# Mutations in an antibody Fv designed against a bacterial Rieske domain-containing protein

The target was a bacterial Rieske domain-containing protein: MLVSSWVRVAAVADCDIGTLKAVMVEGTPVVLANVNGDIFALEDECSHEEYPLSDGELEGEDLVCIYHGARFECATGRNKSLPAIRPVKSFAVQIQNDEIYIDLS

The starting Fv, numbered sequentially along each chain, was: VH: QVQLVQSGAEVKKPGASVKVSCKASGYTSTKYFLNWVRQAPRQGLEWMGMISLNRDFRRYAQKFKDRVTMTRDTSTSTVYMELSSLRSEDTAVYYCARMLLTLERGPAIDYWGQGTLVTVSS VL: DIVMTQTPLSLSVTPGQPASISCRSSESLLIGNGKTYLYWYLHKPGQPPQLLIYLASNRESGVPDRFSGSGSGTDFTLKISRVEAEDVGVYYCMQTVHIPHTFGGGTKVEIK

Here is the predicted structure of the unmutated complex.
């Protein structure tokens, strides 16, 4: 049996549609992305040059790093454009009672 | 109206530290870094590092990483650059400068403070 | 670190004549997104530096159209089609591809 590490990270009310929110979760920087009401969680560090993804922009279902325009799919963390050549870590998200939980495992 | 106002000139002895402040005002965007760039007499511009005013993010040039500390005070919209173990070659004008973060311009330094002269002499 | 090399070190120009400044980088400044992260600055006497050109060839707002930037990869040029007295100062190229961001050594432009 896998051991889940669900941690409450923010209220849904603090993460408006079309926005990015930076949170620090037990020493791990995480960015929350609200894509049309669906909340995704990625490691808040661009894999190209380690800039915060939370300073970036949402374009559809993609998170775009503001520095050099590296693109990542919000749902998976998969890199979709150069200069990124590696994905960023994606965390599972669960919403209970209008609170956002992520699984750090 | 954007302004970056730096603290005044300083005279230091070798081995001391200096802490230069830079107060940012007139900003409505949170998507920028404040950079520190210096110019020694008769020399070019040298990038030292950058810091975000609104979040815990900073990066230093490797040359300075063991001697520089950049900090912020969000309540006064002020960043600080502290350089320790000063040497005579650290005599320079120290600029704080805004790097506005947009995809259209990339990471461009587009506004500079007035500069702070730091003189290191025995 | 990316080394930025400027030539010439100085120019003495008759007013109204053109000027050309070269900048070379030790690595390509063209990133896989198709953009070239090279910037030009003018440091006028008694003033802080000011941005002239972003992404190799785009003029910053308020910069006269006598300034133009060109090049890609590792070789770049700043041209001033007709030098005016207000153009006196030291010109720097800069890259933002890697940390540390680095400047060229500067090109001093003077009126003769």

All structures and outcomes described here were computed rather than measured, and real binding may differ.

## Light I31K and G32Y

The first mutant combined I31K and G32Y in the light chain's CDR-L1, where Ile31 rested against target Pro83 and Gly32 grazed target Leu82. The calculation disfavored the pair, leaving the starting design as the current lead. The mutant could not be placed reliably on the target, so there were no contacts to explain the result or implicate either mutation.

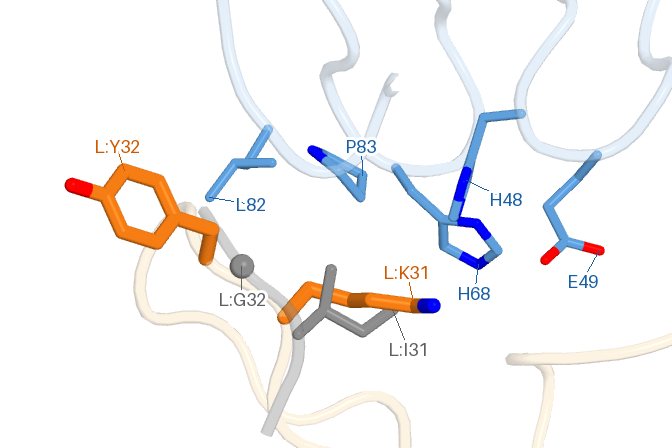
Light I31K and G32Y, with old side chains in gray, new ones in orange, and target His48, Glu49, His68, Leu82 and Pro83 in blue. Each close-up shows one of several predicted models, with close polar atoms joined by dashes; the text follows the consensus of the predictions, so the two can differ.

## Heavy F33L and light V97A

Heavy F33L altered a CDR-H1 phenylalanine that lay against target Tyr67, while light V97A shortened a CDR-L3 valine in marginal contact with target Glu49 and His68. Predicted binding was much stronger, and this mutant became the current lead.

Heavy Leu33 met both Tyr51 and Tyr67 of the target, whereas light Ala97 only brushed target His68. Heavy Leu101 gained contact with target Tyr51, heavy Pro107 reached target His68, and heavy Lys31 hydrogen-bonded to the backbone of target Asp55. Some interactions disappeared, including a salt bridge between heavy Arg55 and target Asp44. The smaller leucine may have let the target tyrosines settle more snugly, although neither mutation was tested alone.

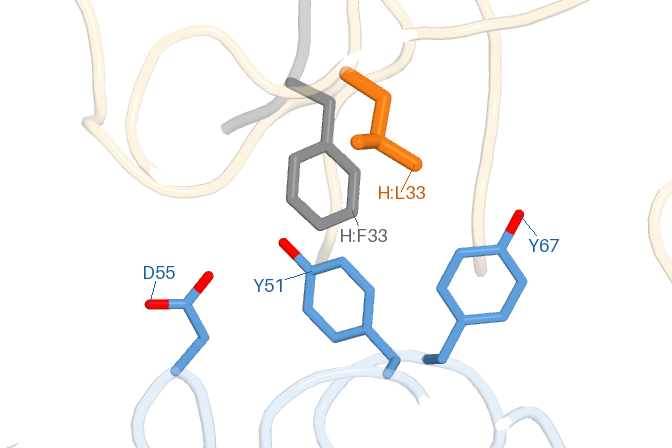
Heavy F33L with target Tyr51, Asp55 and Tyr67.

## Heavy T102S

In CDR-H3, heavy T102S removed a methyl group from a threonine that skimmed target Ile66. The mutation was predicted to be neutral and was not retained. Serine made the same faint contact, suggesting that the methyl group contributed little.

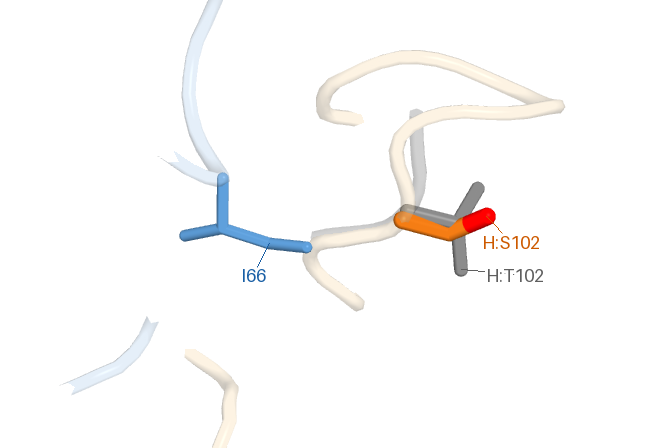
Heavy T102S beside target Ile66.

## Heavy R55S and T102P

This mutant paired heavy R55S with heavy T102P. The CDR-H2 arginine lay against target Pro52, hydrogen-bonded to target Ser54 and formed a salt bridge with target Asp55, while the threonine hardly reached target Ile66. Predicted binding was weaker, and the current lead stood.

Heavy Ser55 kept only glancing contacts, and heavy Pro102 had no consistent partner. Heavy Ser52 and Asn54 picked up hydrogen bonds to target Asp55, but some packing on target Tyr51 and Tyr67 was lost. Removing a long, positive side chain beside an aspartate was a plausible cause, though proline may also have constrained CDR-H3.

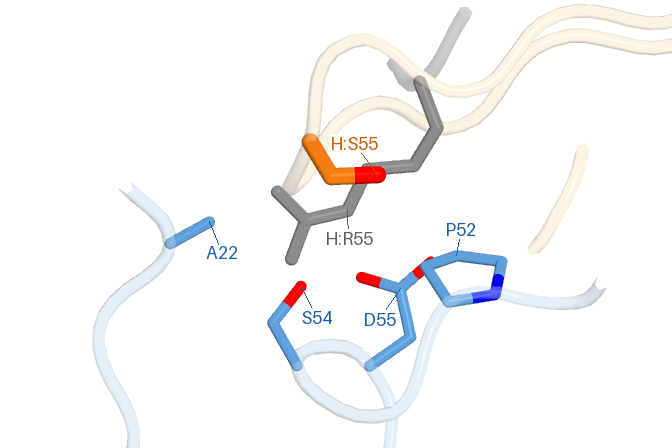
Heavy R55S with target Ala22, Pro52, Ser54 and Asp55.

## Heavy P107I

Heavy P107I replaced a CDR-H3 proline that sat against target Tyr67 and His68. It was predicted to be deleterious and was dropped. Isoleucine kept both partners and light Ile31 gained contact with target His68, but light His101 no longer packed against target Tyr67. The compact, rigid proline may have held the loop in a shape that better accommodated its neighbors.

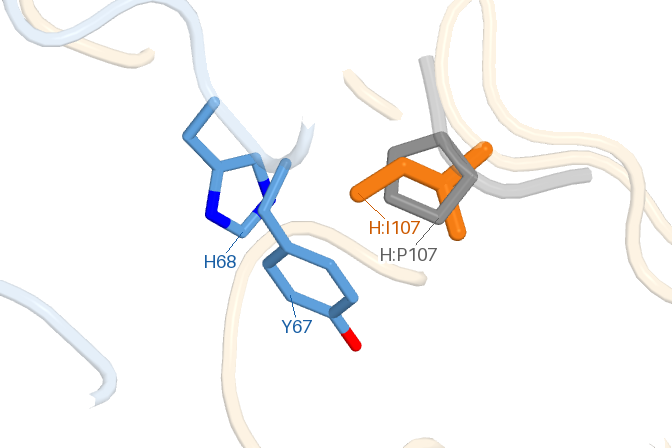
Heavy P107I with target Tyr67 and His68.

## Light Y37F

Light Y37F removed the hydroxyl from a CDR-L1 tyrosine that leaned on target His68. The calculation strongly disfavored it, so tyrosine was kept.

Phenylalanine lost that packing and only grazed target Ile66 and Tyr67. The pose shifted: heavy Leu33 and Leu101 left target Tyr51, and the latter met target Asp55. Such broad effects suggested that the hydroxyl helped position the binder near target His68, although the current lead showed no hydrogen bond from it to the target.

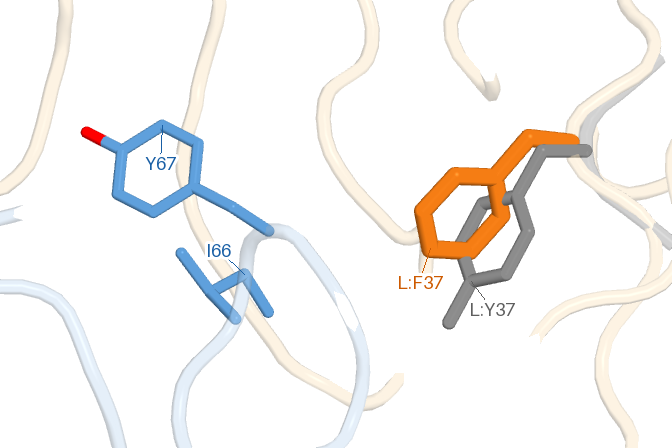
Light Y37F with target Ile66 and Tyr67, the old binder superimposed on the new pose.

## Heavy P107W and light H101S

Heavy P107W was combined with light H101S. The proline contacted target Tyr67 and His68, and the CDR-L3 histidine both packed against and hydrogen-bonded to that same tyrosine. Together the mutations weakened predicted binding, and neither was carried forward.

Heavy Trp107 spread across target Tyr51, Ile66 and Tyr67, with a hydrogen bond to the isoleucine's backbone. Light Ser101 had no stable contact, however, and heavy Leu33 and Leu101 lost their hold on target Tyr67. The bulky indole may have displaced useful packing, or the missing histidine may have cost more than tryptophan supplied.

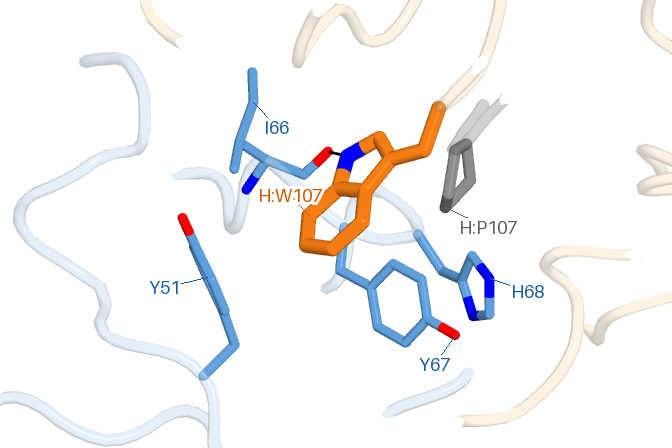
Heavy P107W with target Tyr51, Ile66, Tyr67 and His68.

## Light T96N

Light T96N changed a CDR-L3 residue whose backbone hydrogen-bonded to target His68. Predicted binding was essentially unchanged, and threonine stayed. Asparagine preserved the bond, probably because a main-chain interaction depends little on the side chain as long as the loop keeps its shape.

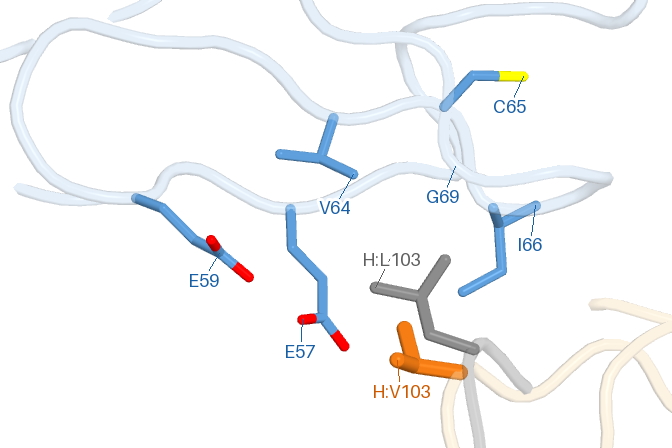
Close-up of light T96N.

## Heavy L103V

Heavy L103V shortened a CDR-H3 leucine that lay across target Glu57, Val64 and Ile66. This mutant was disfavored by the calculation and set aside. Valine made only slight contact with target Glu57 and Ile66. Although still hydrophobic, it branches closer to the backbone and apparently lacked the reach to cover this patch.

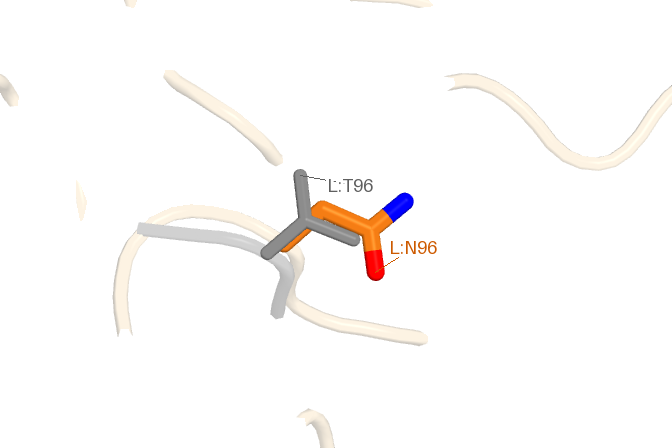
Heavy L103V with the target surface around Glu57, Val64 and Ile66.

## Heavy R59S

In CDR-H2, heavy R59S replaced an arginine that formed a salt bridge with target Glu50. With serine, predicted binding was weaker, so arginine remained. The short, uncharged side chain found no lasting partner, and loss of the charge pair on this acidic target loop was the likely explanation.

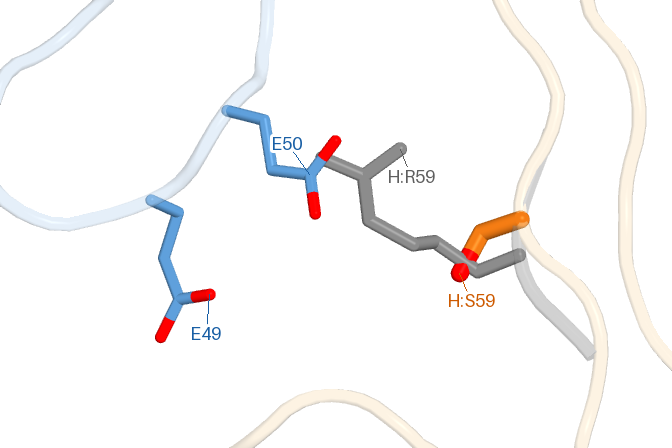
Heavy R59S with target Glu49 and Glu50.

## Heavy L103G and light G32E

Heavy L103G removed the side chain covering target Glu57, Val64 and Ile66, while light G32E added one where glycine just touched target Leu82. The combination was predicted to be strongly deleterious and was discarded.

Heavy Gly103 made no persistent contact. Light Glu32 packed against target Leu82, and heavy Lys31 and Thr102 moved onto target Ile66, evidently without compensating. Lost hydrophobic packing would agree with the valine result, but a cost from the glutamate could not be excluded.

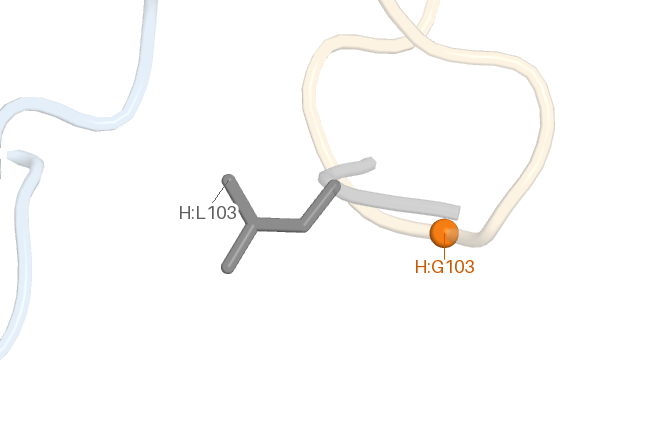
Heavy L103G, with the old binder superimposed on the new pose.

## Heavy R55K

Heavy R55K exchanged one basic residue for another where arginine engaged target Pro52 and the helical Ser54 and Asp55. The calculation favored neither, and the current lead was kept. Lysine reproduced the packing, hydrogen bond and salt bridge. Taken with the earlier serine mutant, this suggested that length and positive charge mattered more than the guanidinium group itself.

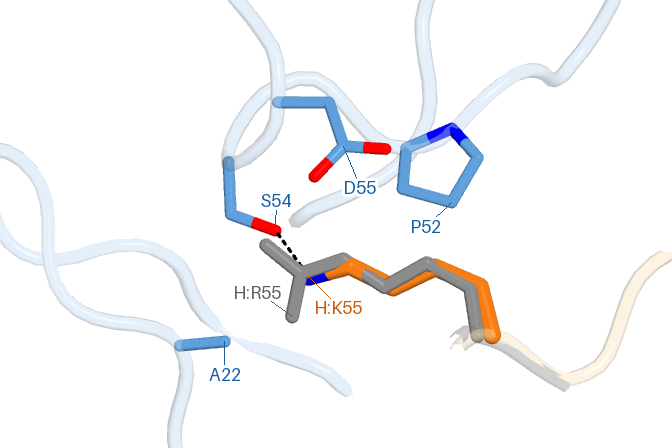
Heavy R55K with target Ala22, Pro52, Ser54 and Asp55.

## Heavy L33D

Heavy L33D introduced a carboxylate where leucine contacted target Tyr51 and Tyr67. Predicted binding weakened, and leucine was retained. Aspartate hydrogen-bonded to target Tyr51 but packed against neither ring, and light Ile99 lost contact with target Glu49. The new bond probably could not repay the lost nonpolar contact and the cost of drawing a charge out of water.

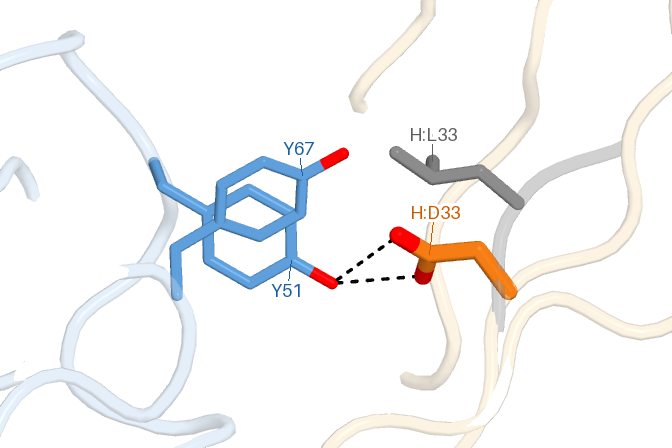
Heavy L33D with target Tyr51 and Tyr67.

## Light L30V

Light L30V trimmed a CDR-L1 leucine that had no regular contact with the target. The mutation was predicted to be beneficial, and the mutant became the current lead.

Valine did not engage the target either, but light Ile31 now packed against target His68, and light Tyr37 hydrogen-bonded to that histidine's backbone. The effect was presumably indirect, through an adjustment of the loop. The new bond also fitted the earlier sensitivity to removing the tyrosine's hydroxyl.

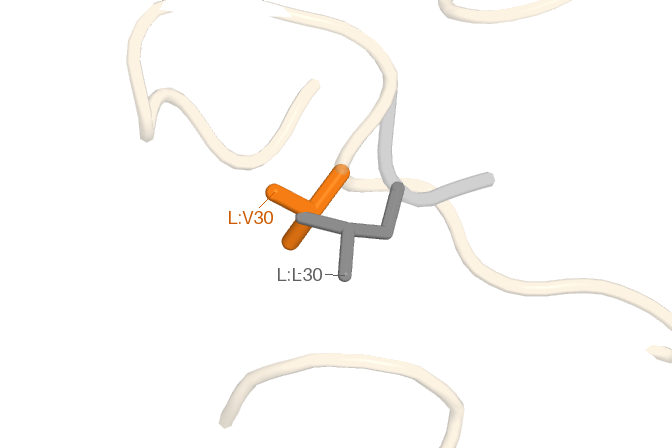
Close-up of light L30V.

## Heavy F57R and light H101E

Heavy F57R replaced a CDR-H2 phenylalanine lying against target Glu50 and Tyr51, and light H101E replaced the histidine that held target Tyr67 through packing and a hydrogen bond. Predicted binding was far weaker, and both were rejected.

Heavy Arg57 rested on target Pro52 instead, while light Glu101 kept the hydrogen bond without the packing. Heavy Met50 left target Tyr67, and heavy Arg59 lost its salt bridge to target Glu50 and its bond to the backbone of target Glu49. The new charges seemed to disrupt their surroundings, though their separate shares were unresolved.

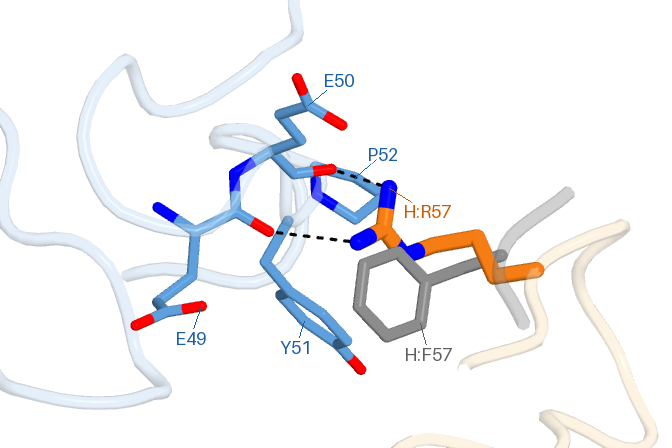
Heavy F57R with target Glu49, Glu50, Tyr51 and Pro52.

## Heavy L103Q

Heavy L103Q placed a polar amide where leucine covered target Glu57, Val64 and Ile66. It was predicted to be deleterious and was not adopted. Glutamine only skimmed the same residues. Since it is long enough to reach them, the patch appeared to need nonpolar bulk as well as length.

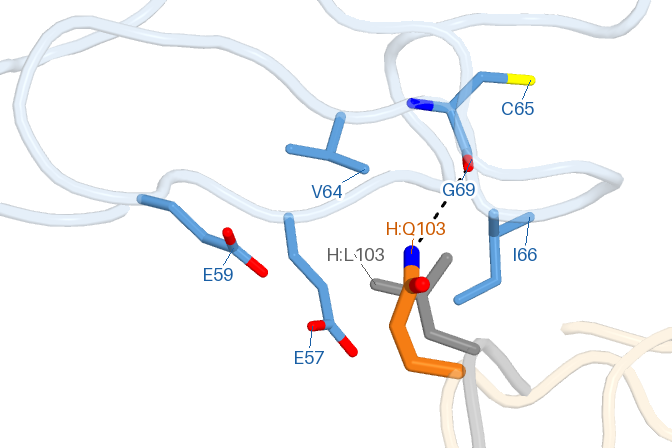
Heavy L103Q with the target surface around Glu57, Val64 and Ile66.

## The resulting design and the target's preferences

The best design carried heavy F33L, light V97A and light L30V: VH: QVQLVQSGAEVKKPGASVKVSCKASGYTSTKYLLNWVRQAPRQGLEWMGMISLNRDFRRYAQKFKDRVTMTRDTSTSTVYMELSSLRSEDTAVYYCARMLLTLERGPAIDYWGQGTLVTVSS VL: DIVMTQTPLSLSVTPGQPASISCRSSESLVIGNGKTYLYWYLHKPGQPPQLLIYLASNRESGVPDRFSGSGSGTDFTLKISRVEAEDVGVYYCMQTAHIPHTFGGGTKVEIK

Its predicted binding was much stronger than that of the starting Fv, although the interface was modelled with only moderate confidence.

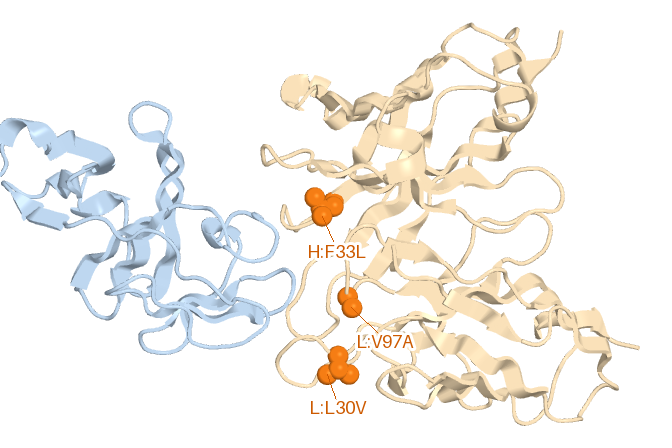
The final complex, with the target in pale blue, the binder in pale orange and side chains that differ from the start as orange spheres.

The predictions favored a largely hydrophobic surround for target Tyr51 and Tyr67, supplied by heavy Leu33, Met50, Phe57, Leu101 and Pro107 and by light Ile99, with light His101 adding packing and a hydrogen bond. Target His68 was held by light Ile31, light Tyr37 and the backbone of light Thr96, apparently helped by valine at light position 30. The target's acidic residues were best matched by long basic side chains: arginine or lysine at heavy position 55 for target Asp55, and arginine at heavy position 59 for target Glu50. The patch around target Val64 and Ile66 favored leucine at heavy position 103.

The calculations argued against removing the hydroxyl of light Tyr37, making heavy Leu103 shorter or polar, placing aspartate at heavy position 33, truncating heavy Arg59 or enlarging heavy Pro107. Replacements of heavy Phe57 and of light Ile31, Gly32 and His101, like serine at heavy position 55, were tested only in pairs, so the evidence against each was less direct. Overall, the predictions favored preserving close packing around the target's aromatic residues over trading it for a new hydrogen bond.